Target, a serine/threonine protein kinase from Polyangiaceae (possibly a single domain of it): MTQRTPPAFNIPVTREEDRFACAAEGAQIARWAGLSDRAQHEIAIAIAELVSNAVRHGGGGTISIRAIREEAPSGSGRWGVEVIVRDSGPGLDPRLITVDDSGPKSDRSPSSSSSARLVPRMPGQGLGVGLGAVHRLMSSVIIRSSPGVSTEVIAVKWK

Starting design, a 65-residue minibinder: SSKDLERLKIFVETKPGKKVIIEFPVAPEGKIEVAKKAIRNILGIDPDDYDVTQDGNEVTLRPKQ

The site centred on a target strand running from Ser139 to Ser145. The binder's second strand lay alongside it, paired through backbone hydrogen bonds from Lys19, Ile21 and Glu23. The binder's helix and nearby side chains reached two flanking patches on the target, one around Leu131 and His135 and the other around Leu92, Pro94, Ile97 and Thr98.

Every structure and every effect on binding described here came from computation, not experiment. Each step made one or more substitutions in the incumbent, the best design up to that point, and was compared with it.

## Step 1: T14H/K18M

As a result of T14H/K18M, predicted affinity decreased, and the starting design stayed. Binder Lys18 had hydrogen-bonded to the backbone of target Arg136 and Met138, whereas methionine, which has no side-chain donor, only grazed the area. Losing those bonds probably outweighed both the closer contact of binder His14 with target His135 and the removal of a positive charge near target Lys157.

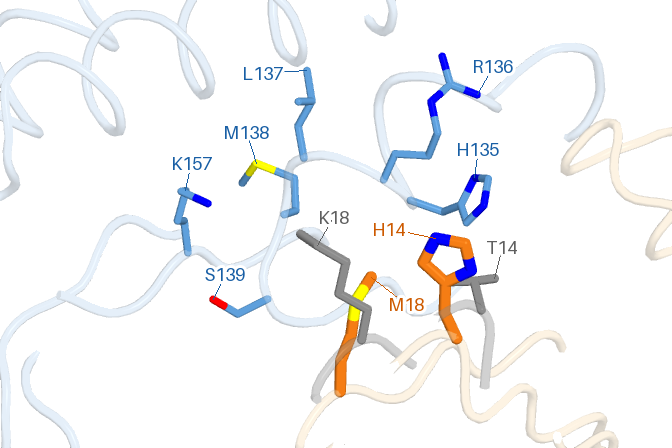
T14H/K18M near target His135, Arg136, Met138 and Lys157, with old side chains in gray, new ones in orange and target residues in blue. Only one of the repeated predictions is pictured each time, with dashes for its possible hydrogen bonds; the text follows the consensus of the predictions, so the two can differ.

## Step 2: A38E

A38E made the binder's predicted binding far worse and was dropped. Ala38, in the binder's helix, had lightly touched target Ile97, and the variant could not be placed on the target with confidence. A larger, charged side chain probably fitted poorly beside this hydrophobic residue.

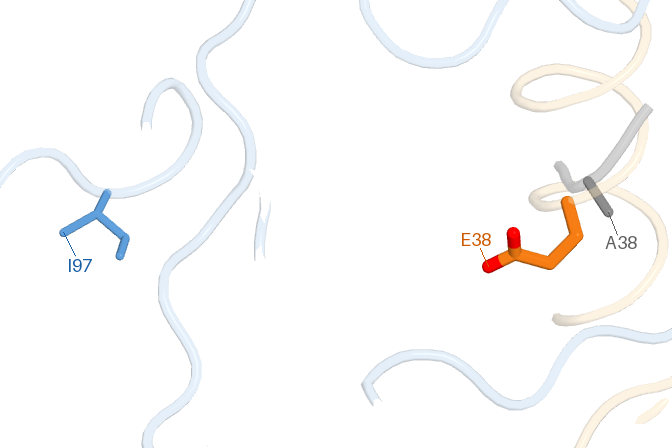
A38E beside target Ile97.

## Step 3: P25D

P25D improved predicted affinity and gave a new incumbent. Pro25, in the binder's pairing strand, had rested against target Ser146 and Pro147. Aspartate kept the Pro147 contact and accepted a hydrogen bond from Ser146, a plausible source of the gain. Elsewhere, binder Leu5 reached target Pro94 as binder Phe24 left it, and binder Lys37 lost touch with target Val99.

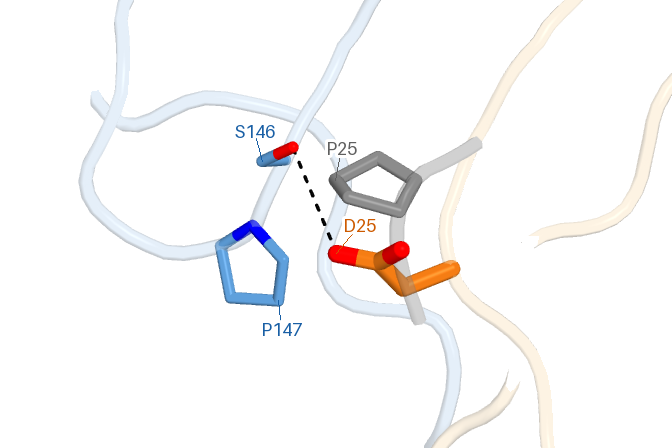
P25D by target Ser146 and Pro147, with the old binder laid onto the new pose.

## Step 4: T14L/V34I

In the T14L/V34I variant, modelled recognition of the target was poorer, so neither substitution was kept. Leucine at binder position 14 lay against target His135, as threonine had. In the helix, Ile34 failed to hold the contact Val34 had made with target Ile97. Binder Lys18 also lost its bond to the target Met138 backbone, though it moved against Arg136. Either loss could have contributed.

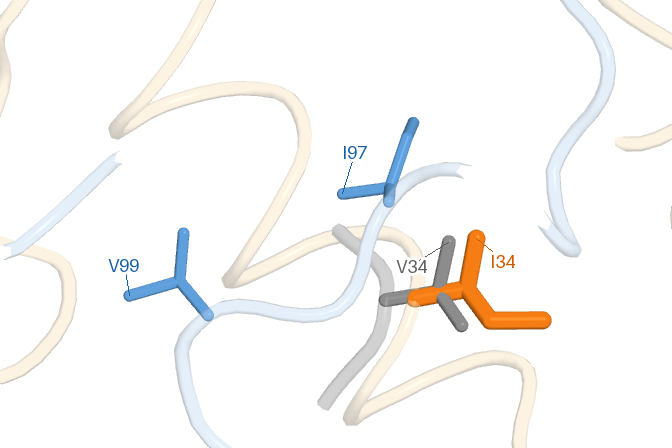
V34I near target Ile97 and Val99.

## Step 5: R7N/F24L

With R7N/F24L, predicted affinity fell and the incumbent stood. Binder Arg7 had hydrogen-bonded to target Ser146 and the backbone of Ser145, and the shorter asparagine reached neither. Binder Phe24 had spanned target Leu92, Ile97 and Ser145, but leucine covered only Leu92. Both positions seemed to need reach, although their effects could not be separated.

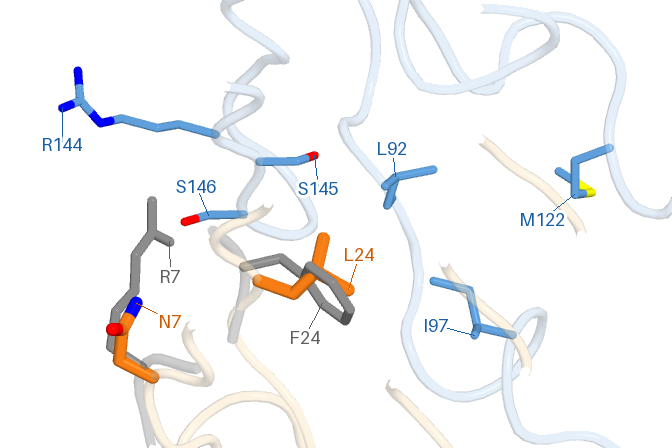
R7N/F24L with target Leu92, Ile97, Ser145 and Ser146.

## Step 6: S2L/K19Y

S2L/K19Y was predicted to make the binder bind better, and both substitutions were carried forward. Binder Tyr19 preserved the backbone pairing with target Ser139 and Val141 and added a side-chain contact with Ser140. Binder Lys18 also no longer sat near the like charge of target Lys157. Position 2 had no lasting contact in either form, so the tyrosine was the likelier contributor.

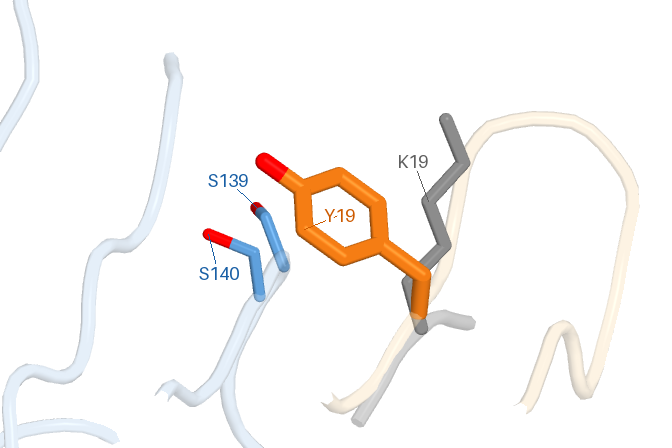
K19Y alongside target Ser139 and Ser140.

## Step 7: T14Q/G17Y

T14Q/G17Y greatly weakened predicted affinity and was discarded. The pose shifted: binder Gln14 formed a backbone bond with target Ser139, while Tyr17 lost the faint contact glycine had made there. Binder Leu5 and Leu8 found new contacts, but Arg7 lost both its hydrogen bonds and Tyr19 left target Ser140. Glycine permits loop conformations that tyrosine disfavors, which may have driven the rearrangement.

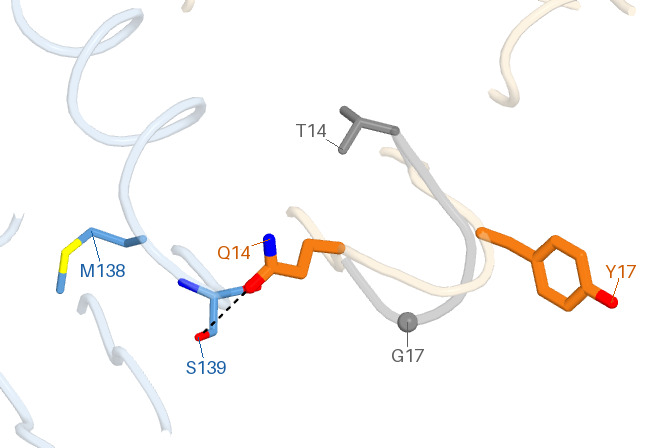
T14Q/G17Y near target Met138 and Ser139, with the old binder laid onto the new pose.

## Step 8: L43Q

In the L43Q variant, computed recognition of the target was far poorer, and the incumbent remained. Leu43, in the binder's helix, had leaned on target His135, and with glutamine no reliable pose emerged. The side chains are of similar size, which suggested that the position needed to be nonpolar, whether for the interface or for the binder's own core.

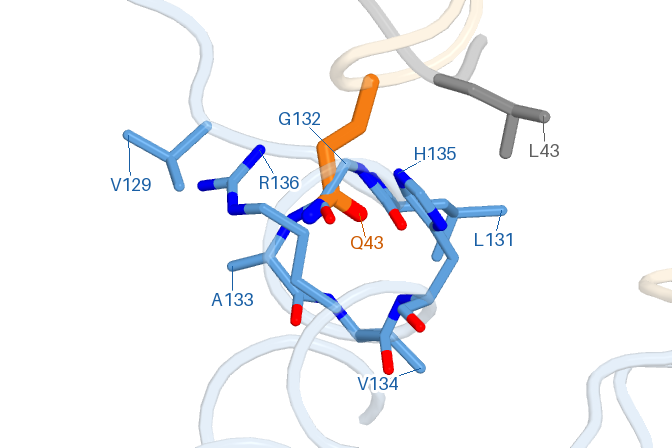
L43Q near target Leu131, Gly132 and His135, with the variant laid onto the earlier design's pose.

## Step 9: A27P/V34I

As a result of A27P/V34I, predicted affinity increased, and the variant became the incumbent. Neither binder position had been in steady contact just beforehand. Now Pro27 brushed target Pro94 and Ile34 sat against Thr98. Proline may also have stiffened the loop after the pairing strand. V34I had been part of a losing pair in step 4, so its value may have depended on the surrounding sequence.

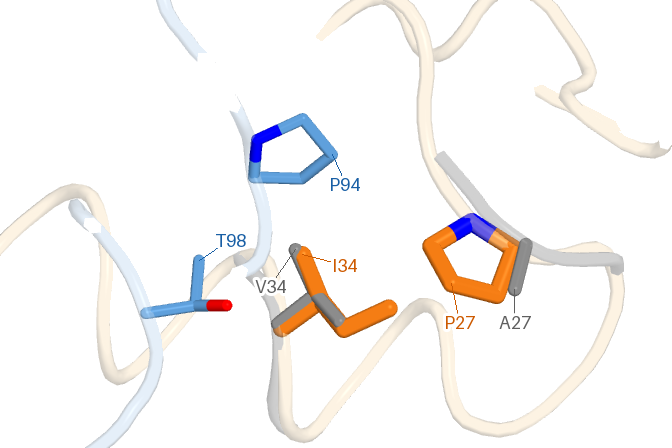
A27P/V34I by target Pro94 and Thr98, with the old binder laid onto the new pose.

## Step 10: D4N/T14L/I32V/Y50F

D4N/T14L/I32V/Y50F left the binder's predicted binding about the same and was not adopted. Binder positions 4, 32 and 50 stayed off the interface, and Leu14 simply took over threonine's contact with target His135. Mostly conservative changes that added no contacts were consistent with a flat result.

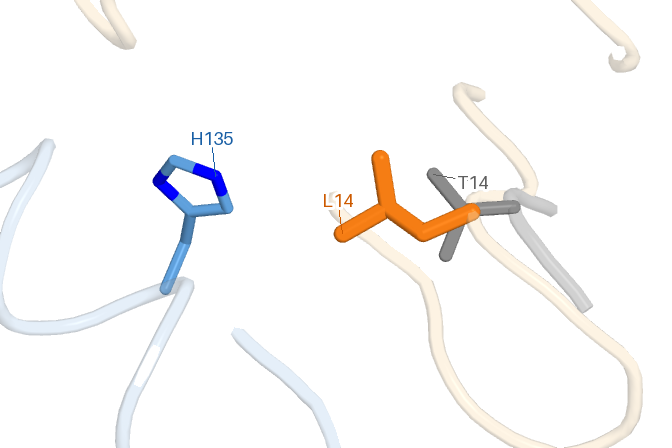
T14L next to target His135.

## Step 11: I22W

I22W sharply weakened predicted affinity and was rejected. Binder Ile22 had nestled against target Ile143 in the middle of the strand pairing, and the tryptophan variant had no dependable pose. The bulky ring probably could not fit there, and tryptophan also lacks the beta branching that suits isoleucine to a strand.

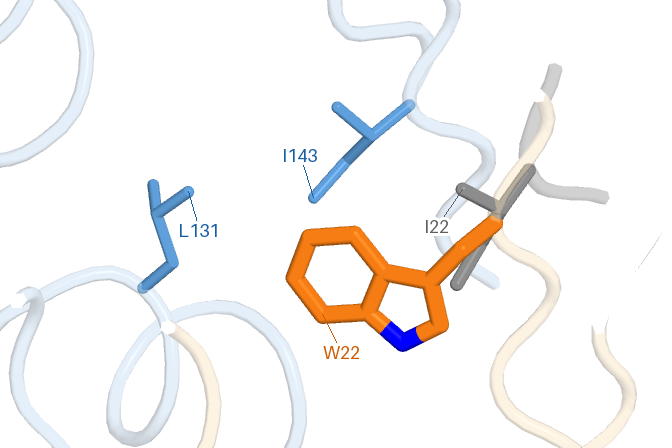
I22W near target Leu131 and Ile143.

## Step 12: V12I/I21K/E23R/D25E

In the V12I/I21K/E23R/D25E variant, predicted recognition was far poorer, so the incumbent was retained. No trustworthy pose was found. Binder Ile21 had lain against target Ile142, Glu23 had formed a salt bridge with Arg144, and Asp25 had touched Pro147, while Val12 was off the interface. Two new positive charges near target Arg144, one replacing its partner, were the likeliest problem, though untested separately.

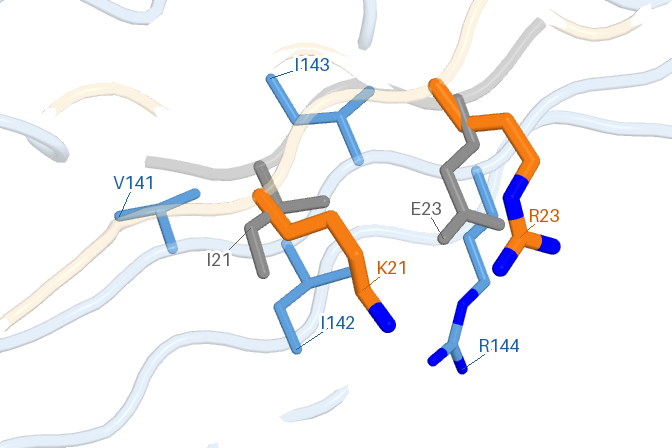
I21K/E23R facing target Ile142 and Arg144, with the variant laid onto the earlier design's pose.

## Step 13: Y19R/I22Y/F24L/D25E

With Y19R/I22Y/F24L/D25E, predicted affinity dropped steeply, and nothing was kept. All four substitutions fell in the binder's pairing strand, at positions that had met target Ser140, Ile143, Pro94, Ser145 and Pro147, and the binding mode became uncertain. I22Y was a natural suspect because it echoed the aromatic substitution of step 11, but the other three had each appeared in a losing variant or removed a contact gained earlier.

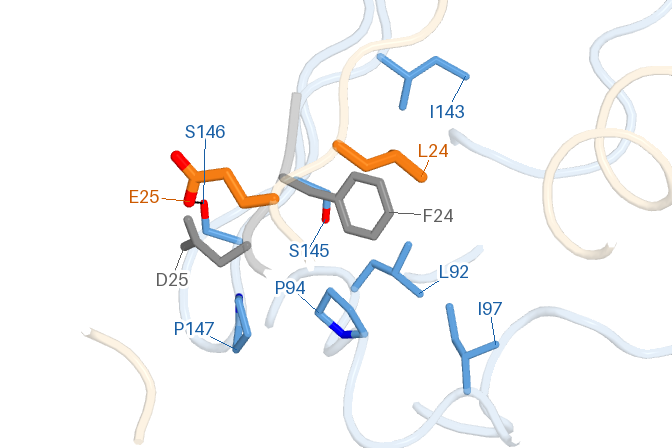
F24L/D25E near target Pro94, Ser145 and Pro147.

## Step 14: S1V/R7T/I21Y/E23Q

S1V/R7T/I21Y/E23Q made predicted binding much worse and was set aside. The backbone pairing survived, binder Tyr21 still met target Ile142, and position 1 stayed out of contact. However, neutral Gln23 gave up the salt bridge to target Arg144, Thr7 made neither of arginine's hydrogen bonds, and Asp25 slipped off target Pro147. Strand pairing apparently needed the support of these side-chain interactions.

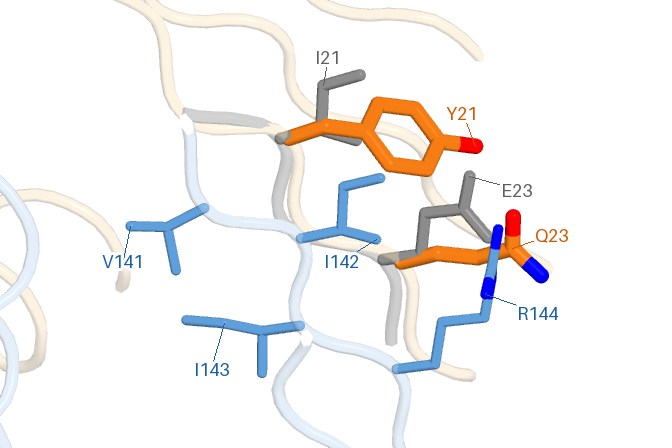
I21Y/E23Q opposite target Ile142 and Arg144.

## Step 15: F11Y/E13P/T14L/R40K

F11Y/E13P/T14L/R40K improved predicted affinity, and all four substitutions passed into the new incumbent. Binder positions 11, 13 and 40 had no regular contact before or after, and Leu14 touched target His135 more lightly than threonine had. Binder Lys37 gained a hydrogen bond to the target Thr98 backbone, while Ile45 left His135 and Glu23 lay less closely against Arg144. The contacts did not clearly explain the gain.

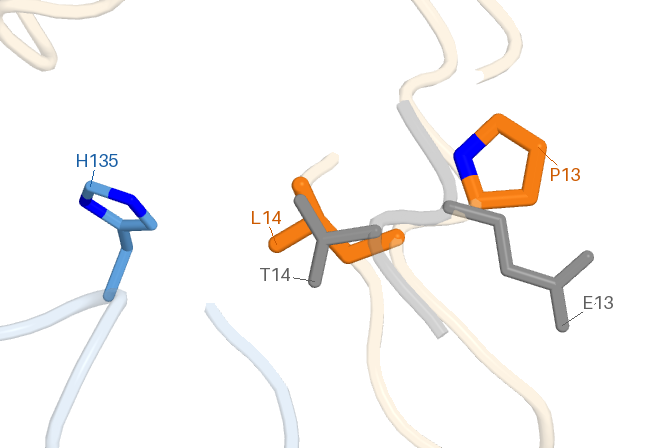
E13P/T14L near target His135.

## Step 16: S1R/V20L

In the S1R/V20L variant, modelled recognition was poorer, and the incumbent held. Binder Leu20 kept valine's contact with target His135 and added Val141, while Arg1 stayed clear of the target. Binder Leu2, Leu43 and Ile45 gained contacts too, so the contacts did not account for the decline. Leucine's weaker preference for strands was one possible cause.

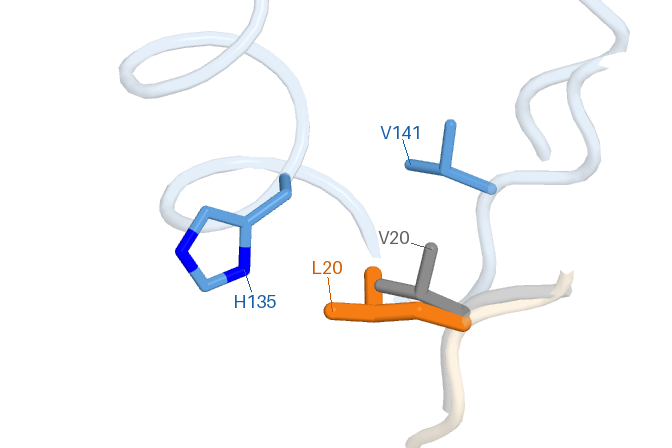
V20L with target His135 and Val141.

## Step 17: K18I/Y19A/I42Y/G44L

As a result of K18I/Y19A/I42Y/G44L, predicted affinity fell heavily, and the variant was dropped. It could not be positioned reliably. Isoleucine could not supply binder Lys18's hydrogen bonds to the backbone of target His135, Arg136 and Met138, and alanine removed the ring that had touched Ser140. Tyrosine may have fitted poorly where binder Ile42 met target Gly128 and Leu131, and replacing the non-contacting Gly44 may have strained the binder's loop. No single cause could be assigned.

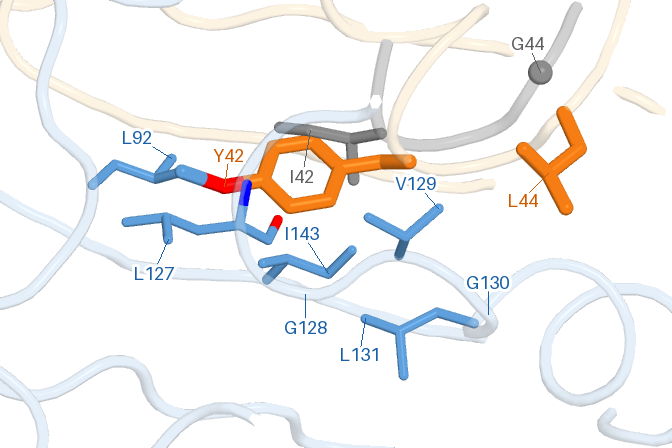
I42Y/G44L near target Gly128 and Leu131.

## Step 18: E23G/I42V

E23G/I42V was predicted to make the binder bind far worse and was not kept. The pose was again unresolved. Glycine removed binder Glu23's salt bridge with target Arg144 and probably loosened the pairing strand, while valine shortened the side chain that had reached target Gly128 and Leu131. As in steps 12 and 14, a large decline accompanied the loss of Glu23, though never with that change alone.

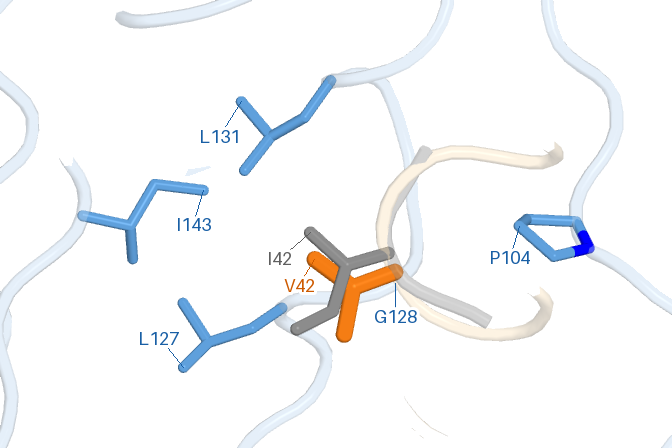
I42V by target Gly128 and Leu131, with the variant laid onto the earlier design's pose.

## Step 19: F24Q/N41I

F24Q/N41I strongly weakened predicted affinity, leaving the incumbent in place. Binder Phe24 had covered target Leu92, Pro94, Ile97 and Ser145, whereas glutamine reached only Leu92. Binder Ile41 made nonpolar contacts with Leu92 and Ile97 but sacrificed asparagine's hydrogen bond to the Ile97 backbone. Binder Tyr19 and Asp25 also lost side-chain contacts, and Arg7 came near the like charge of target Arg144. The new hydrophobic contacts apparently could not compensate.

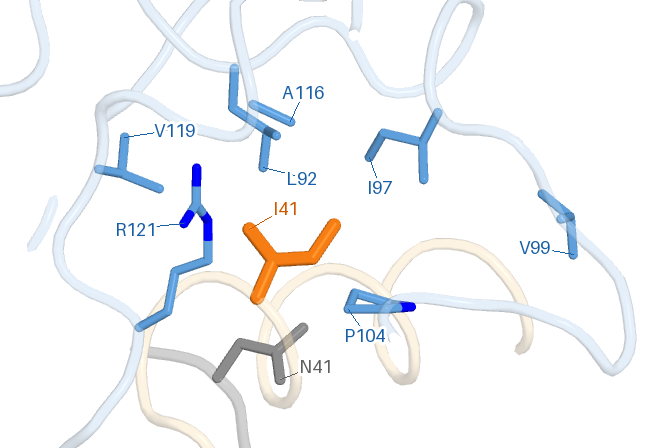
N41I near target Leu92 and Ile97.

## The final design

The best design overall came from step 15: SLKDLERLKIYVPLKPGKYVIIEFDVPPEGKIEIAKKAIKNILGIDPDDYDVTQDGNEVTLRPKQ

It carried S2L/F11Y/E13P/T14L/K19Y/P25D/A27P/V34I/R40K. Its predicted binding was far better than that of the starting design, and its interface was modelled with confidence.

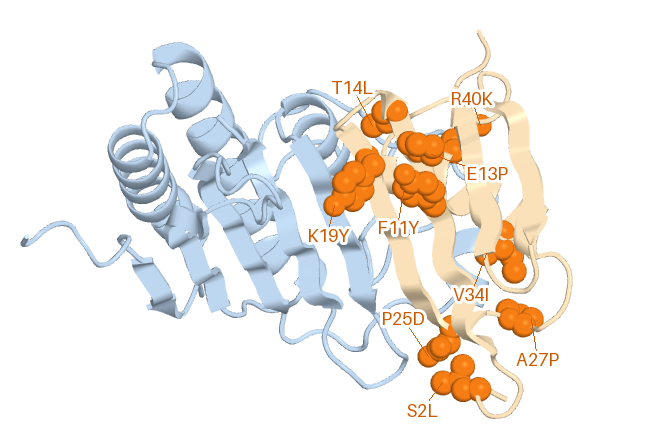
The whole final complex, with the target in pale blue, the binder in pale orange and side chains that differ from the start as orange spheres.

## What the target wants from a binder

The predictions favored a binder strand paired with target Ser139 to Ser145 through the backbone of positions 19, 21 and 23. Along it, they favored tyrosine at 19 against target Ser140, compact branched residues at 20, 21 and 22 against His135, Ile142 and Ile143, and glutamate at 23 opposite Arg144. Phenylalanine at 24 covered the hydrophobic Leu92, Pro94 and Ile97 patch. Aspartate did better than proline at 25, although its bond to Ser146 did not persist.

Around the strand, the preferred designs offered hydrogen-bond donors to the target's backbone: binder Arg7 to Ser145, Lys18 to His135, Arg136 and Met138, Lys37 to Thr98, and Asn41 to Ile97. Medium-sized nonpolar residues suited binder positions 42 and 43, facing target Leu131 and His135, while Pro27 and Ile34 added contacts with Pro94 and Thr98.

The clearest things to avoid, each tested alone, were glutamate at binder position 38, glutamine at 43 and tryptophan at 22. Evidence from combined substitutions also argued against shortening Arg7, removing the charge of Lys18 or Glu23, shrinking Phe24, and replacing Gly17 or Ile42. Extra contacts alone did not ensure better predicted binding, and every improvement left these core side chains in place.